The site on this DinB family protein posed a problem of mixed chemistry: aromatic and aliphatic side chains lay among histidines, an asparagine and charged residues, spread over helices, a short strand and loops. A binder, here a nanobody (VHH), had to cover the nonpolar surface without leaving buried polar groups unpartnered.

Target sequence: MNRPGAVGALLDIYEQAITDLQNVIQTIPDNVLTDIIDEKTTNEDCKSIQAILSHVVSAGYSYAISIHNGKGHVMERPNRIFHVTIAEYLNDLTNVFLFTENVFREIKDDELEQYDDSLKIKTGWGQLYDIEQLTEHAIVHILRHKRQIEKIKSGKLN

Starting nanobody sequence: QVQLVESGGGLVQTGDSLRLSCAASGRTSSIYSMGWFRQAPGKERELVAAILWSIGITYYADFAKGRFTISRDNAKNMLYLRMSSLKPEDTAVYYCAAATRFSVFFKVEDFDYWGQGTQVTVSS

In silico complex, binder last:
């Protein structure tokens, strides 16, 4: 898909990242989701494929909600949901992209970059981002966890 | 082809609480979001609260935040609105609405299906 403008380019790249992650996970058996991958990690978000995917979905909504609320809306972040099937995660990934695409319907290309700190979005980790930076972060976040799951698949499902 | 039926309206006193219910039937798998709207005499229909059906993300109009709670039961296809600390200004016909198109702005135009409404009257 070739959406117009800089917003369109970001959405096209995000959609591809979501699709790439969906392609990686669609072959994972449901009963593997809860297997503990790294007993040494202190990060509960990386403990299992289930934890990784639930984190990815929750973070995706949080990034989009932060952008939406930056425009004066008031949306609350959803509770994290842990699914027991891959099909449910495929659906969640589709929906988080649709949600994000909808948030961007009111965002113009010239709103992506922002140099005035008072107009930036305060992230949950304490940094100030413009919409472009947060969207780039969201895309890379998908790709980083895709890579993580690919490594798990290679070591566990071979 | 979604049908919506509201219930739970009535006459209450200032400060009371009331719970509205909405039963959805028909092609409910096509619902992306649902909402409660209200319309007082001589005024335009206005959003009270909305919820994204599958994920449960909620949105509230300013006058509703802190006093009203929207919730849903996906298994029963039920939408609820719990209203507390009711004021005479809350007197209106309350409508349940469903959207089969995905939107995060919750305008009246975004909702495809509407109930007949239930009257809520708050006396002083």
């Amino acid at each position: 898909m070739n959406r117009p403008g800089a917003v369109g380019a970001l959405l096209d790249i995000y959609e591809q990242a979501i699709t790439d992650l969906q392609n990686v996970i669609q072959t994972i058996p449901d009963n593997v989701l809860t297997d503990i991958i790294d007993e040494k990690t202190t990060n509960e978000d990386c403990k299992s494929i289930q934890a990784i995917l639930s984190h990815v979905v929750s973070a995706g909504y949080s990034y989009a909600i932060s952008i939406h609320n930056g425009k004066g809306h008031v949306m609350e972040r959803p509770n994290r949901i842990f699914h027991v099937t891959i099909a449910e995660y495929l659906n969640d990934l589709t929906n988080v992209f649709l949600f994000t695409e909808n948030v961007f319907r009111e965002i113009k290309d010239d709103e992506l970059e922002q140099y005035d700190d008072s107009l930036k979005i305060k992230t949950g980790w304490g940094q100030l981002y413009d919409i472009e930076q947060l969207t780039e972060h969201a895309i890379v976040h998908i790709l980083r966890h895709k890579r993580q799951i690919e490594k798990i698949k290679s070591g566990k499902l071979n | 082809q979604v049908q919506l039926v509201e219930s739970g309206g009535g006459l209450v006193q200032t400060g009371d609480s009331l719970r509205l219910s909405c039963a959805a039937s028909g092609r409910t798998s096509s619902i992306y979001s649902m909402g409660w709207f209200r319309q007082a005499p001589g005024k335009e229909r206005e959003l009270v609260a909305a919820i994204l059906w599958s994920i449960g993300i909620t949105y509230y109009a300013d006058f509703a935040k802190g006093r009203f709670t929207i919730s849903r039961d996906n298994a029963k296809n039920m939408l609820y609105l719990r209203m507390s600390s009711l004021k005479p200004e809350d007197t209106a016909v309350y409508y349940c609405a469903a959207a089969t198109r995905f939107s995060v702005f919750f305008k009246v135009e975004d909702f495809d299906y509407w109930g007949q409404g239930t009257q809520v009257t708050v006396s002083s």

All structures and binding outcomes were computer predictions, not measurements, with designs ranked by their modelled interfaces. At each step a script made substitutions in the best design so far, called the parent. Residues were numbered sequentially along each chain, not by an antibody convention.

## Step 1: position 59

The nanobody received tryptophan in place of Tyr59, a CDR2 residue that rested against target Val74. The variant ranked lower than the parent and was set aside. It could not be placed reliably on the target, so no contacts explained the result, although the larger indole ring may have fitted poorly.

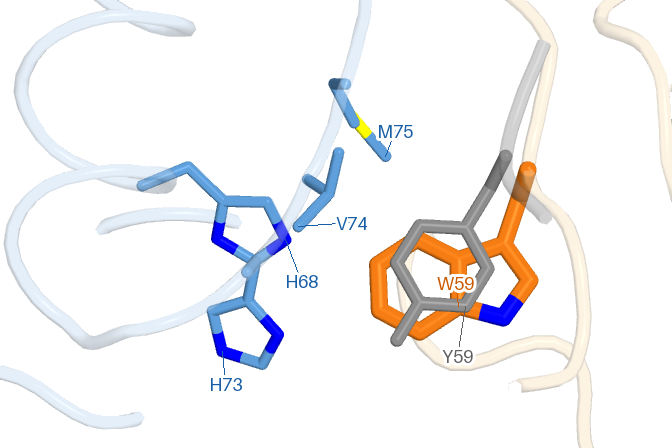
Tryptophan (orange) in place of binder Tyr59 (gray), with target His68, His73, Val74 and Met75 in blue. The close-ups each come from a single predicted structure, whose polar contacts are dashed; a bond that most other predictions lack is treated as absent in the text.

## Step 2: position 103

Histidine was put in place of Ser103 in CDR3, where the serine only grazed target Asn102. This design ranked far lower and was dropped. Its binding mode was uncertain; possibly the loop needed a small residue here, however little that residue touched the target.

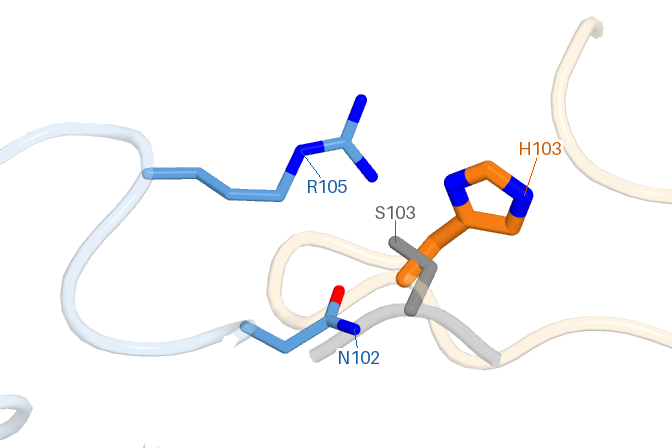
Histidine in place of binder Ser103, overlaid on the parent's pose beside target Asn102 and Arg105.

## Step 3: position 102

This step placed asparagine in CDR3 in place of Phe102, which lay against target Leu98 and Phe99 and made a backbone hydrogen bond to target Asn102. The result ranked lower, and the parent stayed. The new side chain only brushed target Leu98 and Asn102, suggesting that a polar amide was a poor partner for this nonpolar helical patch.

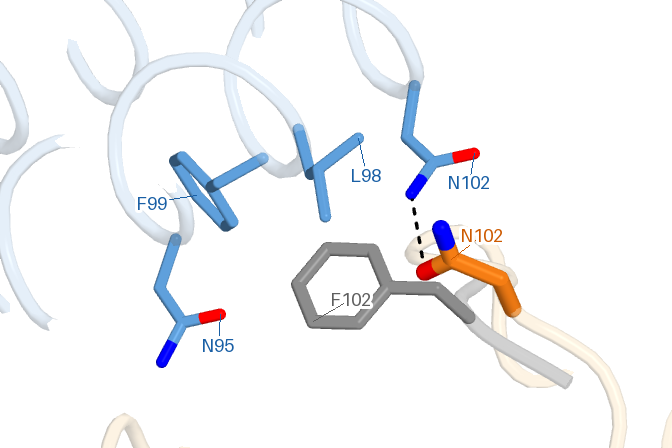
Asparagine in place of binder Phe102, with target Asn95, Leu98, Phe99 and Asn102.

## Step 4: positions 54 and 104

Two substitutions came together: glycine in place of Ser54 in CDR2, and tyrosine in place of Val104 in CDR3. The serine had skimmed target Asn95, while the valine had nestled among target His68, Phe99, Asn102 and Val103, with a backbone hydrogen bond to His68. The pair ranked far lower and was discarded. No dependable complex emerged. Tyrosine may have overfilled the valine's niche, but its effect was not isolated.

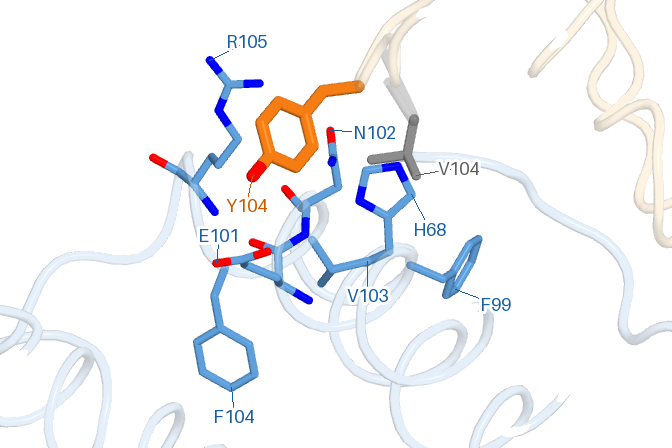
Tyrosine in place of binder Val104, overlaid on the parent's pose near target His68, Phe99, Asn102 and Val103.

## Step 5: position 52

Isoleucine was tried in place of Leu52, a CDR2 residue touching target Phe99. The ranking was essentially unchanged, so leucine remained. Isoleucine still met Phe99, as might be expected of an equally nonpolar isomer. Elsewhere, binder Tyr59 traded target Val74 for His73, binder Phe105 reached target Arg105, and binder Phe102 lost its backbone hydrogen bond.

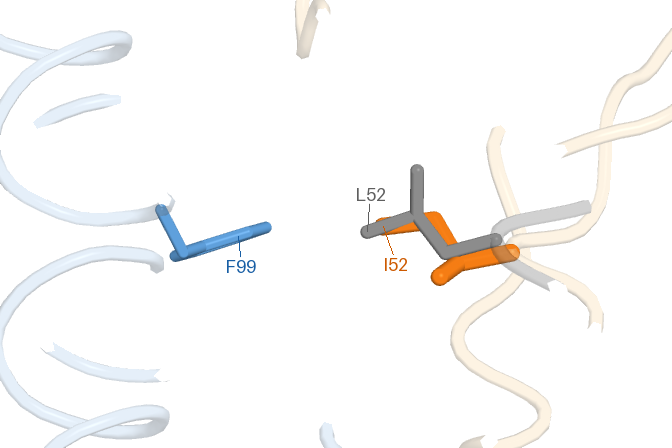
Isoleucine in place of binder Leu52, with target Phe99.

## Step 6: position 57

In CDR2, phenylalanine went in place of Ile57, which had been seated against target Tyr61, Met75, Pro78 and Phe99. The design ranked lower and was not kept. The ring lost Tyr61 but held the other contacts, while binder Phe105 gained target Asn102. A flat ring probably matched this hydrophobic surface less well than a branched chain.

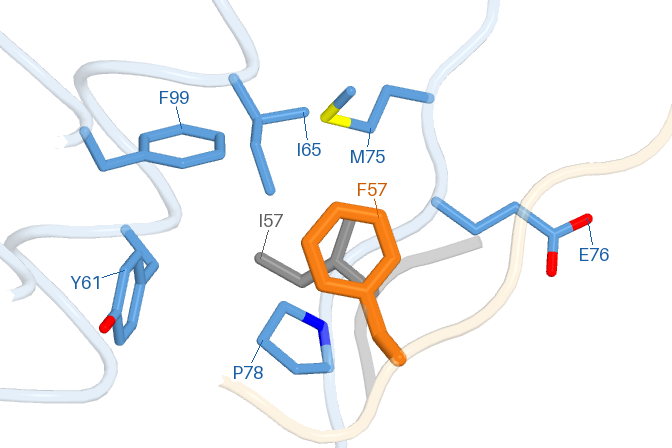
Phenylalanine in place of binder Ile57, with target Tyr61, Met75, Pro78 and Phe99.

## Step 7: positions 57 and 104

The binder took aspartate in place of Ile57 and methionine in place of Val104. Both original residues touched target Phe99, the former alongside Tyr61, Met75 and Pro78, the latter alongside His68, Asn102 and Val103. Ranking far lower, the variant was abandoned. It had no reliable placement. A carboxylate amid nonpolar groups was plausibly costly, though methionine could also have contributed.

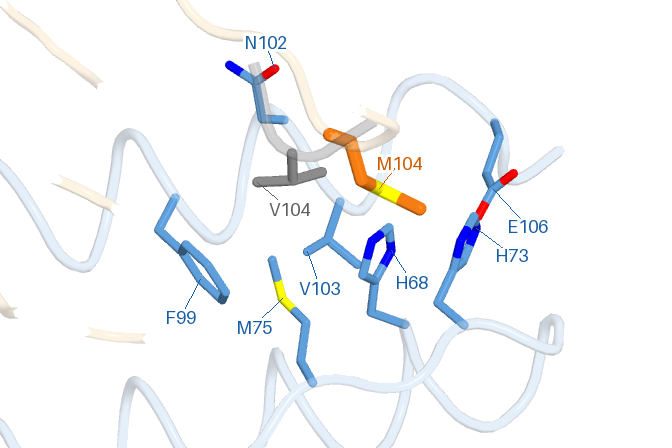
Methionine in place of binder Val104, overlaid on the parent's pose near target His68, Phe99, Asn102 and Val103.

## Step 8: position 103

Arginine was introduced in place of Ser103, the binder residue lightly touching target Asn102. It ranked far lower than the parent, which was retained. The predicted complex was too uncertain to interpret, but a long, charged side chain may have been hard to accommodate in this part of CDR3.

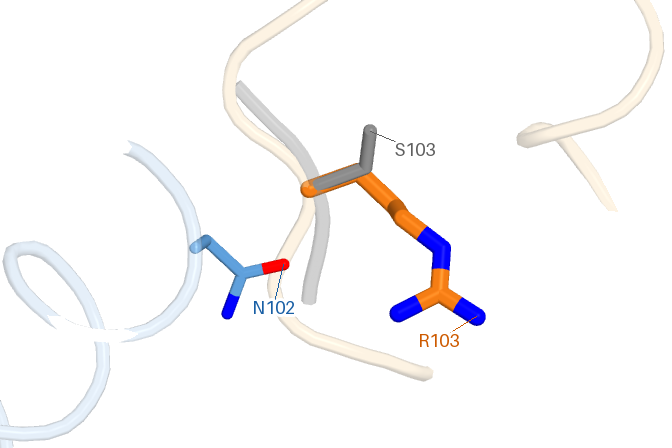
Arginine in place of binder Ser103, with target Asn102.

## Step 9: position 103

The same binder position, at the edge of target Asn102, received proline in place of Ser103. This variant ranked far lower, and serine stayed. No clear binding mode was found. Proline restricts the backbone and removes its amide hydrogen, so the histidine, arginine and proline results together suggested that the loop's shape depended on a small, adaptable residue.

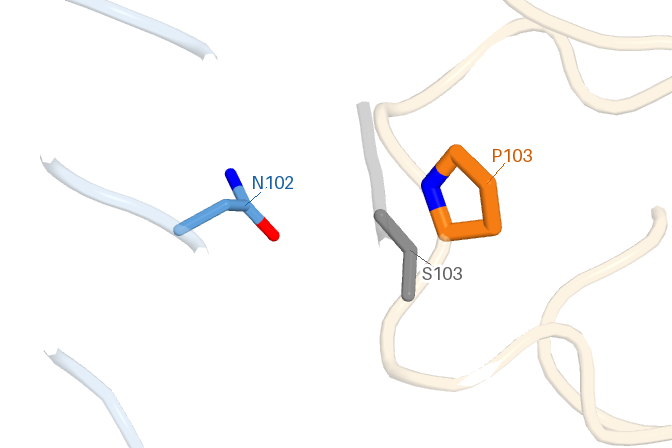
Proline in place of binder Ser103, overlaid on the parent's pose beside target Asn102.

## Step 10: positions 102 and 105

CDR3 was given asparagine in place of Phe102 and arginine in place of Phe105. The first ring had covered target Leu98 and Phe99, and the second target His68, His73 and Glu106. The combination ranked far lower and was rejected. It yielded no trustworthy pose. Because asparagine alone had cost less, the change at position 105 probably added to the penalty, despite the nearby glutamate.

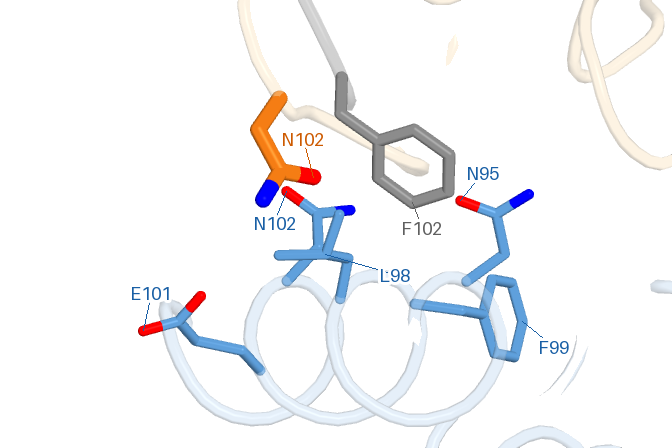
Asparagine in place of binder Phe102, with target Leu98, Phe99, Glu101 and Asn102.

## Step 11: position 102

Valine was put in place of Phe102, the binder residue that covered target Leu98 and Phe99 and had a backbone hydrogen bond to target Asn102. The design ranked higher and became the parent. Valine lay against target Leu98 and Asn102, without that bond. Binder Tyr59 gained a hydrogen bond to target His73, and binder Ile57 lost target Phe99. Nonpolar character, rather than an aromatic ring, seemed to be what this position needed.

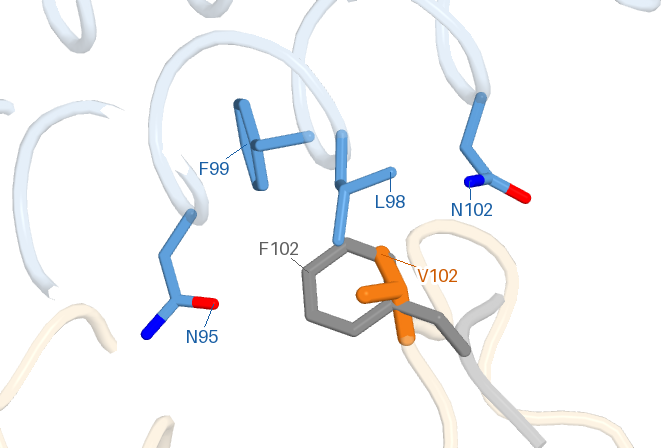
Valine in place of binder Phe102, with target Asn95, Leu98, Phe99 and Asn102.

## Step 12: position 32

CDR1 received methionine in place of Tyr32, which scarcely reached target Phe99. The variant ranked about level with the parent and was not adopted. Methionine only grazed target Asn95, and the hydrogen bond from binder Tyr59 to target His73 disappeared. The position appeared peripheral to the interface.

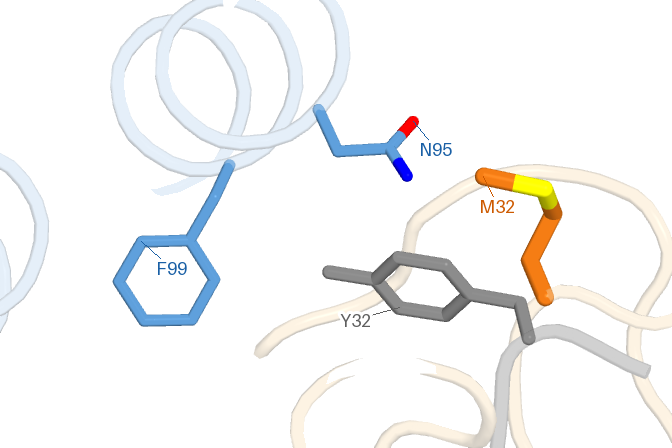
Methionine in place of binder Tyr32, with target Asn95 and Phe99.

## Step 13: position 104

Isoleucine went in place of Val104, the binder residue lodged among target His68, Phe99, Asn102 and Val103. The substitution ranked lower, so valine was kept. Isoleucine had the same neighbours but lacked the backbone hydrogen bond to His68. Binder Ile57 also lost target Ile65, and binder Tyr59 lost its bond to target His73 and its contact with Met75. Even one extra carbon may have displaced the nanobody from a snug niche.

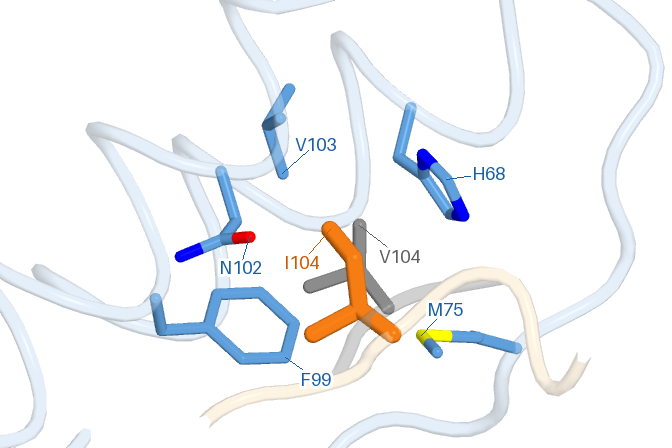
Isoleucine in place of binder Val104, with target His68, Met75, Phe99, Asn102 and Val103.

## Step 14: position 54

Lysine was tried in place of Ser54, a CDR2 residue that now skimmed target Ile81. This design ranked higher and was carried forward. Lysine likewise made only glancing contact with Ile81, so its own contacts did not explain the gain. Binder Ile57 recovered target Phe99, which hinted at an indirect effect on the loop.

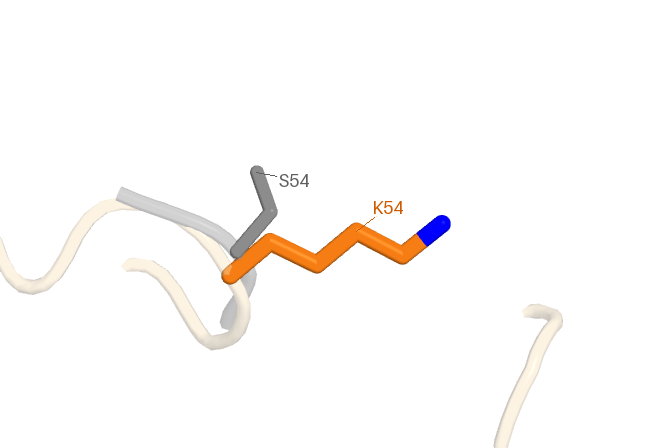
Lysine in place of binder Ser54, with no target residue near enough to be drawn.

## Step 15: position 59

The binder took glycine in place of Tyr59, which had hydrogen-bonded to target His73 and leaned on both His73 and Met75. The result ranked far lower and was discarded. Glycine hardly reached target Val74 and Met75, while binder Ile55 lost target Ile81 and binder Val102 lost target Leu98. With tryptophan also disfavored, tyrosine seemed to offer a suitable combination of size and hydrogen bonding.

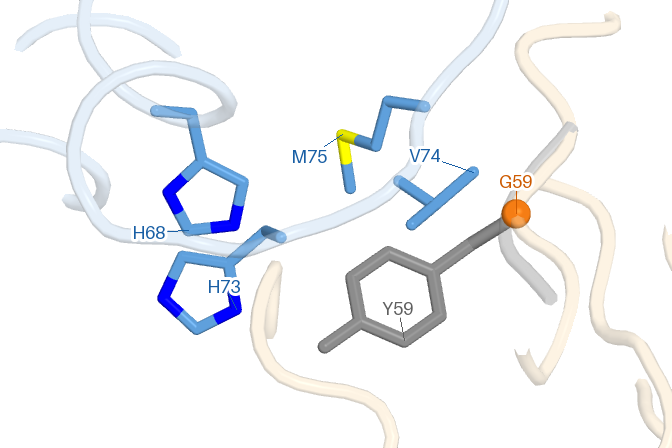
Glycine in place of binder Tyr59, with target His68, His73, Val74 and Met75.

## Step 16: position 57

Glycine was introduced in place of Ile57, the binder residue spanning target Tyr61, Ile65, Met75, Pro78 and Phe99. It ranked far lower, leaving the parent unchanged. Only faint contacts with target Glu76, Arg77 and Pro78 were present, and binder Tyr59 slipped from target His73 to Val74. Removing the side chain probably left the hydrophobic patch unfilled.

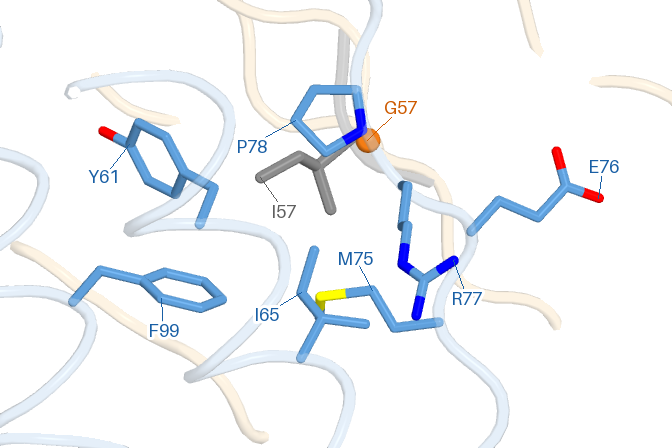
Glycine in place of binder Ile57, with target Tyr61, Ile65, Met75, Pro78 and Phe99.

## Step 17: positions 57 and 105

This step combined valine in place of Ile57, on that same patch, with tryptophan in place of Phe105, the binder ring against target His68, His73 and Glu106. Together they ranked far lower, and neither was kept. Valine retained only target Met75 and Pro78, and tryptophan lost His73. Binder Ile55 lost target Ile81, and the backbone hydrogen bond between binder Thr58 and target Glu76 vanished. Valine may have been too short or tryptophan too bulky; the effects were not separated.

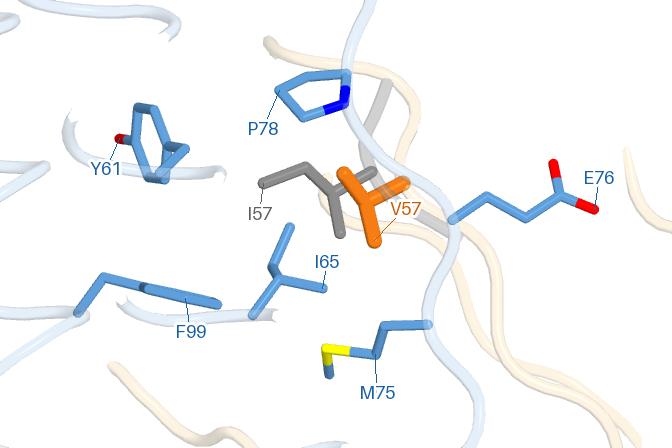
Valine in place of binder Ile57, with target Tyr61, Ile65, Met75, Pro78 and Phe99.

## Step 18: positions 58 and 102

The binder received lysine in place of Thr58 and leucine in place of Val102. The CDR2 threonine had made a backbone-to-backbone hydrogen bond and a further hydrogen bond with target Glu76, while the valine had touched target Leu98 and Asn102. The pair ranked higher, and both were adopted. Lysine kept only the backbone bond, and leucine added target Phe99. Binder Tyr60 gained contact with target Val74 and Glu76, while binder Ile55 lost target Ile81. Leucine's reach or lysine's charge near Glu76 may have helped, but neither was tested alone.

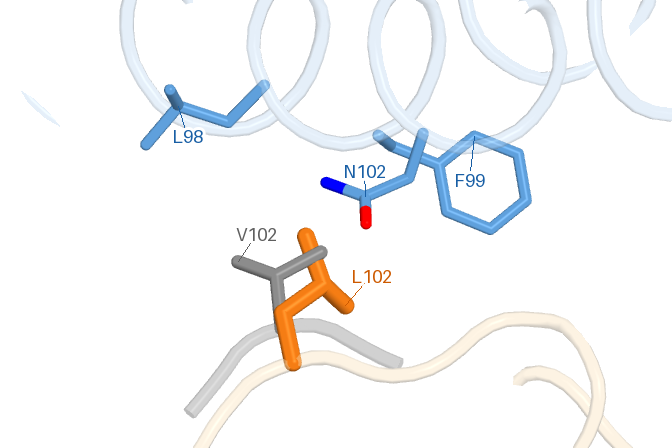
Leucine in place of binder Val102, with target Leu98, Phe99 and Asn102.

## The resulting design and the site's preferences

The best design came from step 18 and ranked far higher than the start, with a confidently predicted interface. It carried lysine in place of Ser54, lysine in place of Thr58 and leucine in place of Phe102.

Final nanobody sequence: QVQLVESGGGLVQTGDSLRLSCAASGRTSSIYSMGWFRQAPGKERELVAAILWKIGIKYYADFAKGRFTISRDNAKNMLYLRMSSLKPEDTAVYYCAAATRLSVFFKVEDFDYWGQGTQVTVSS

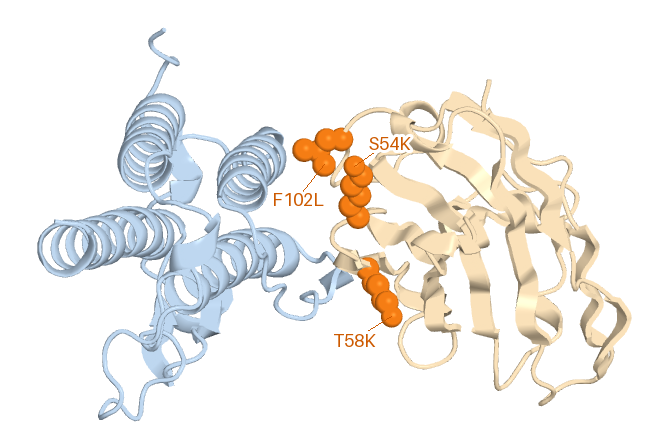
The whole final complex, with the target pale blue, the binder pale orange and side chains that differ from the start as orange spheres.

The predictions favored closely fitted aliphatic side chains around target Phe99. On the binder, these were leucine or isoleucine at 52, isoleucine at 57, valine or leucine at 102, and valine at 104, with its backbone bond to target His68. Aromatic binder residues covered the adjoining surface: Tyr59 met target His73 and Met75, and Phe105 met target His68, His73 and Glu106. Binder Lys58 and Tyr60 paired through the backbone with the target strand at Glu76 and Val74. Binder Ile55, Lys65 and Phe106 also made contacts but were never varied, and lysine was preferred at 54 for unclear reasons.

The rankings argued against bulky residues or proline at binder position 103, anything larger than valine at 104, a polar amide at 102, and markedly smaller or larger side chains at 57 and 59. Aspartate or valine at 57 and arginine or tryptophan at 105 also appeared unfavorable, although each was seen only alongside another substitution.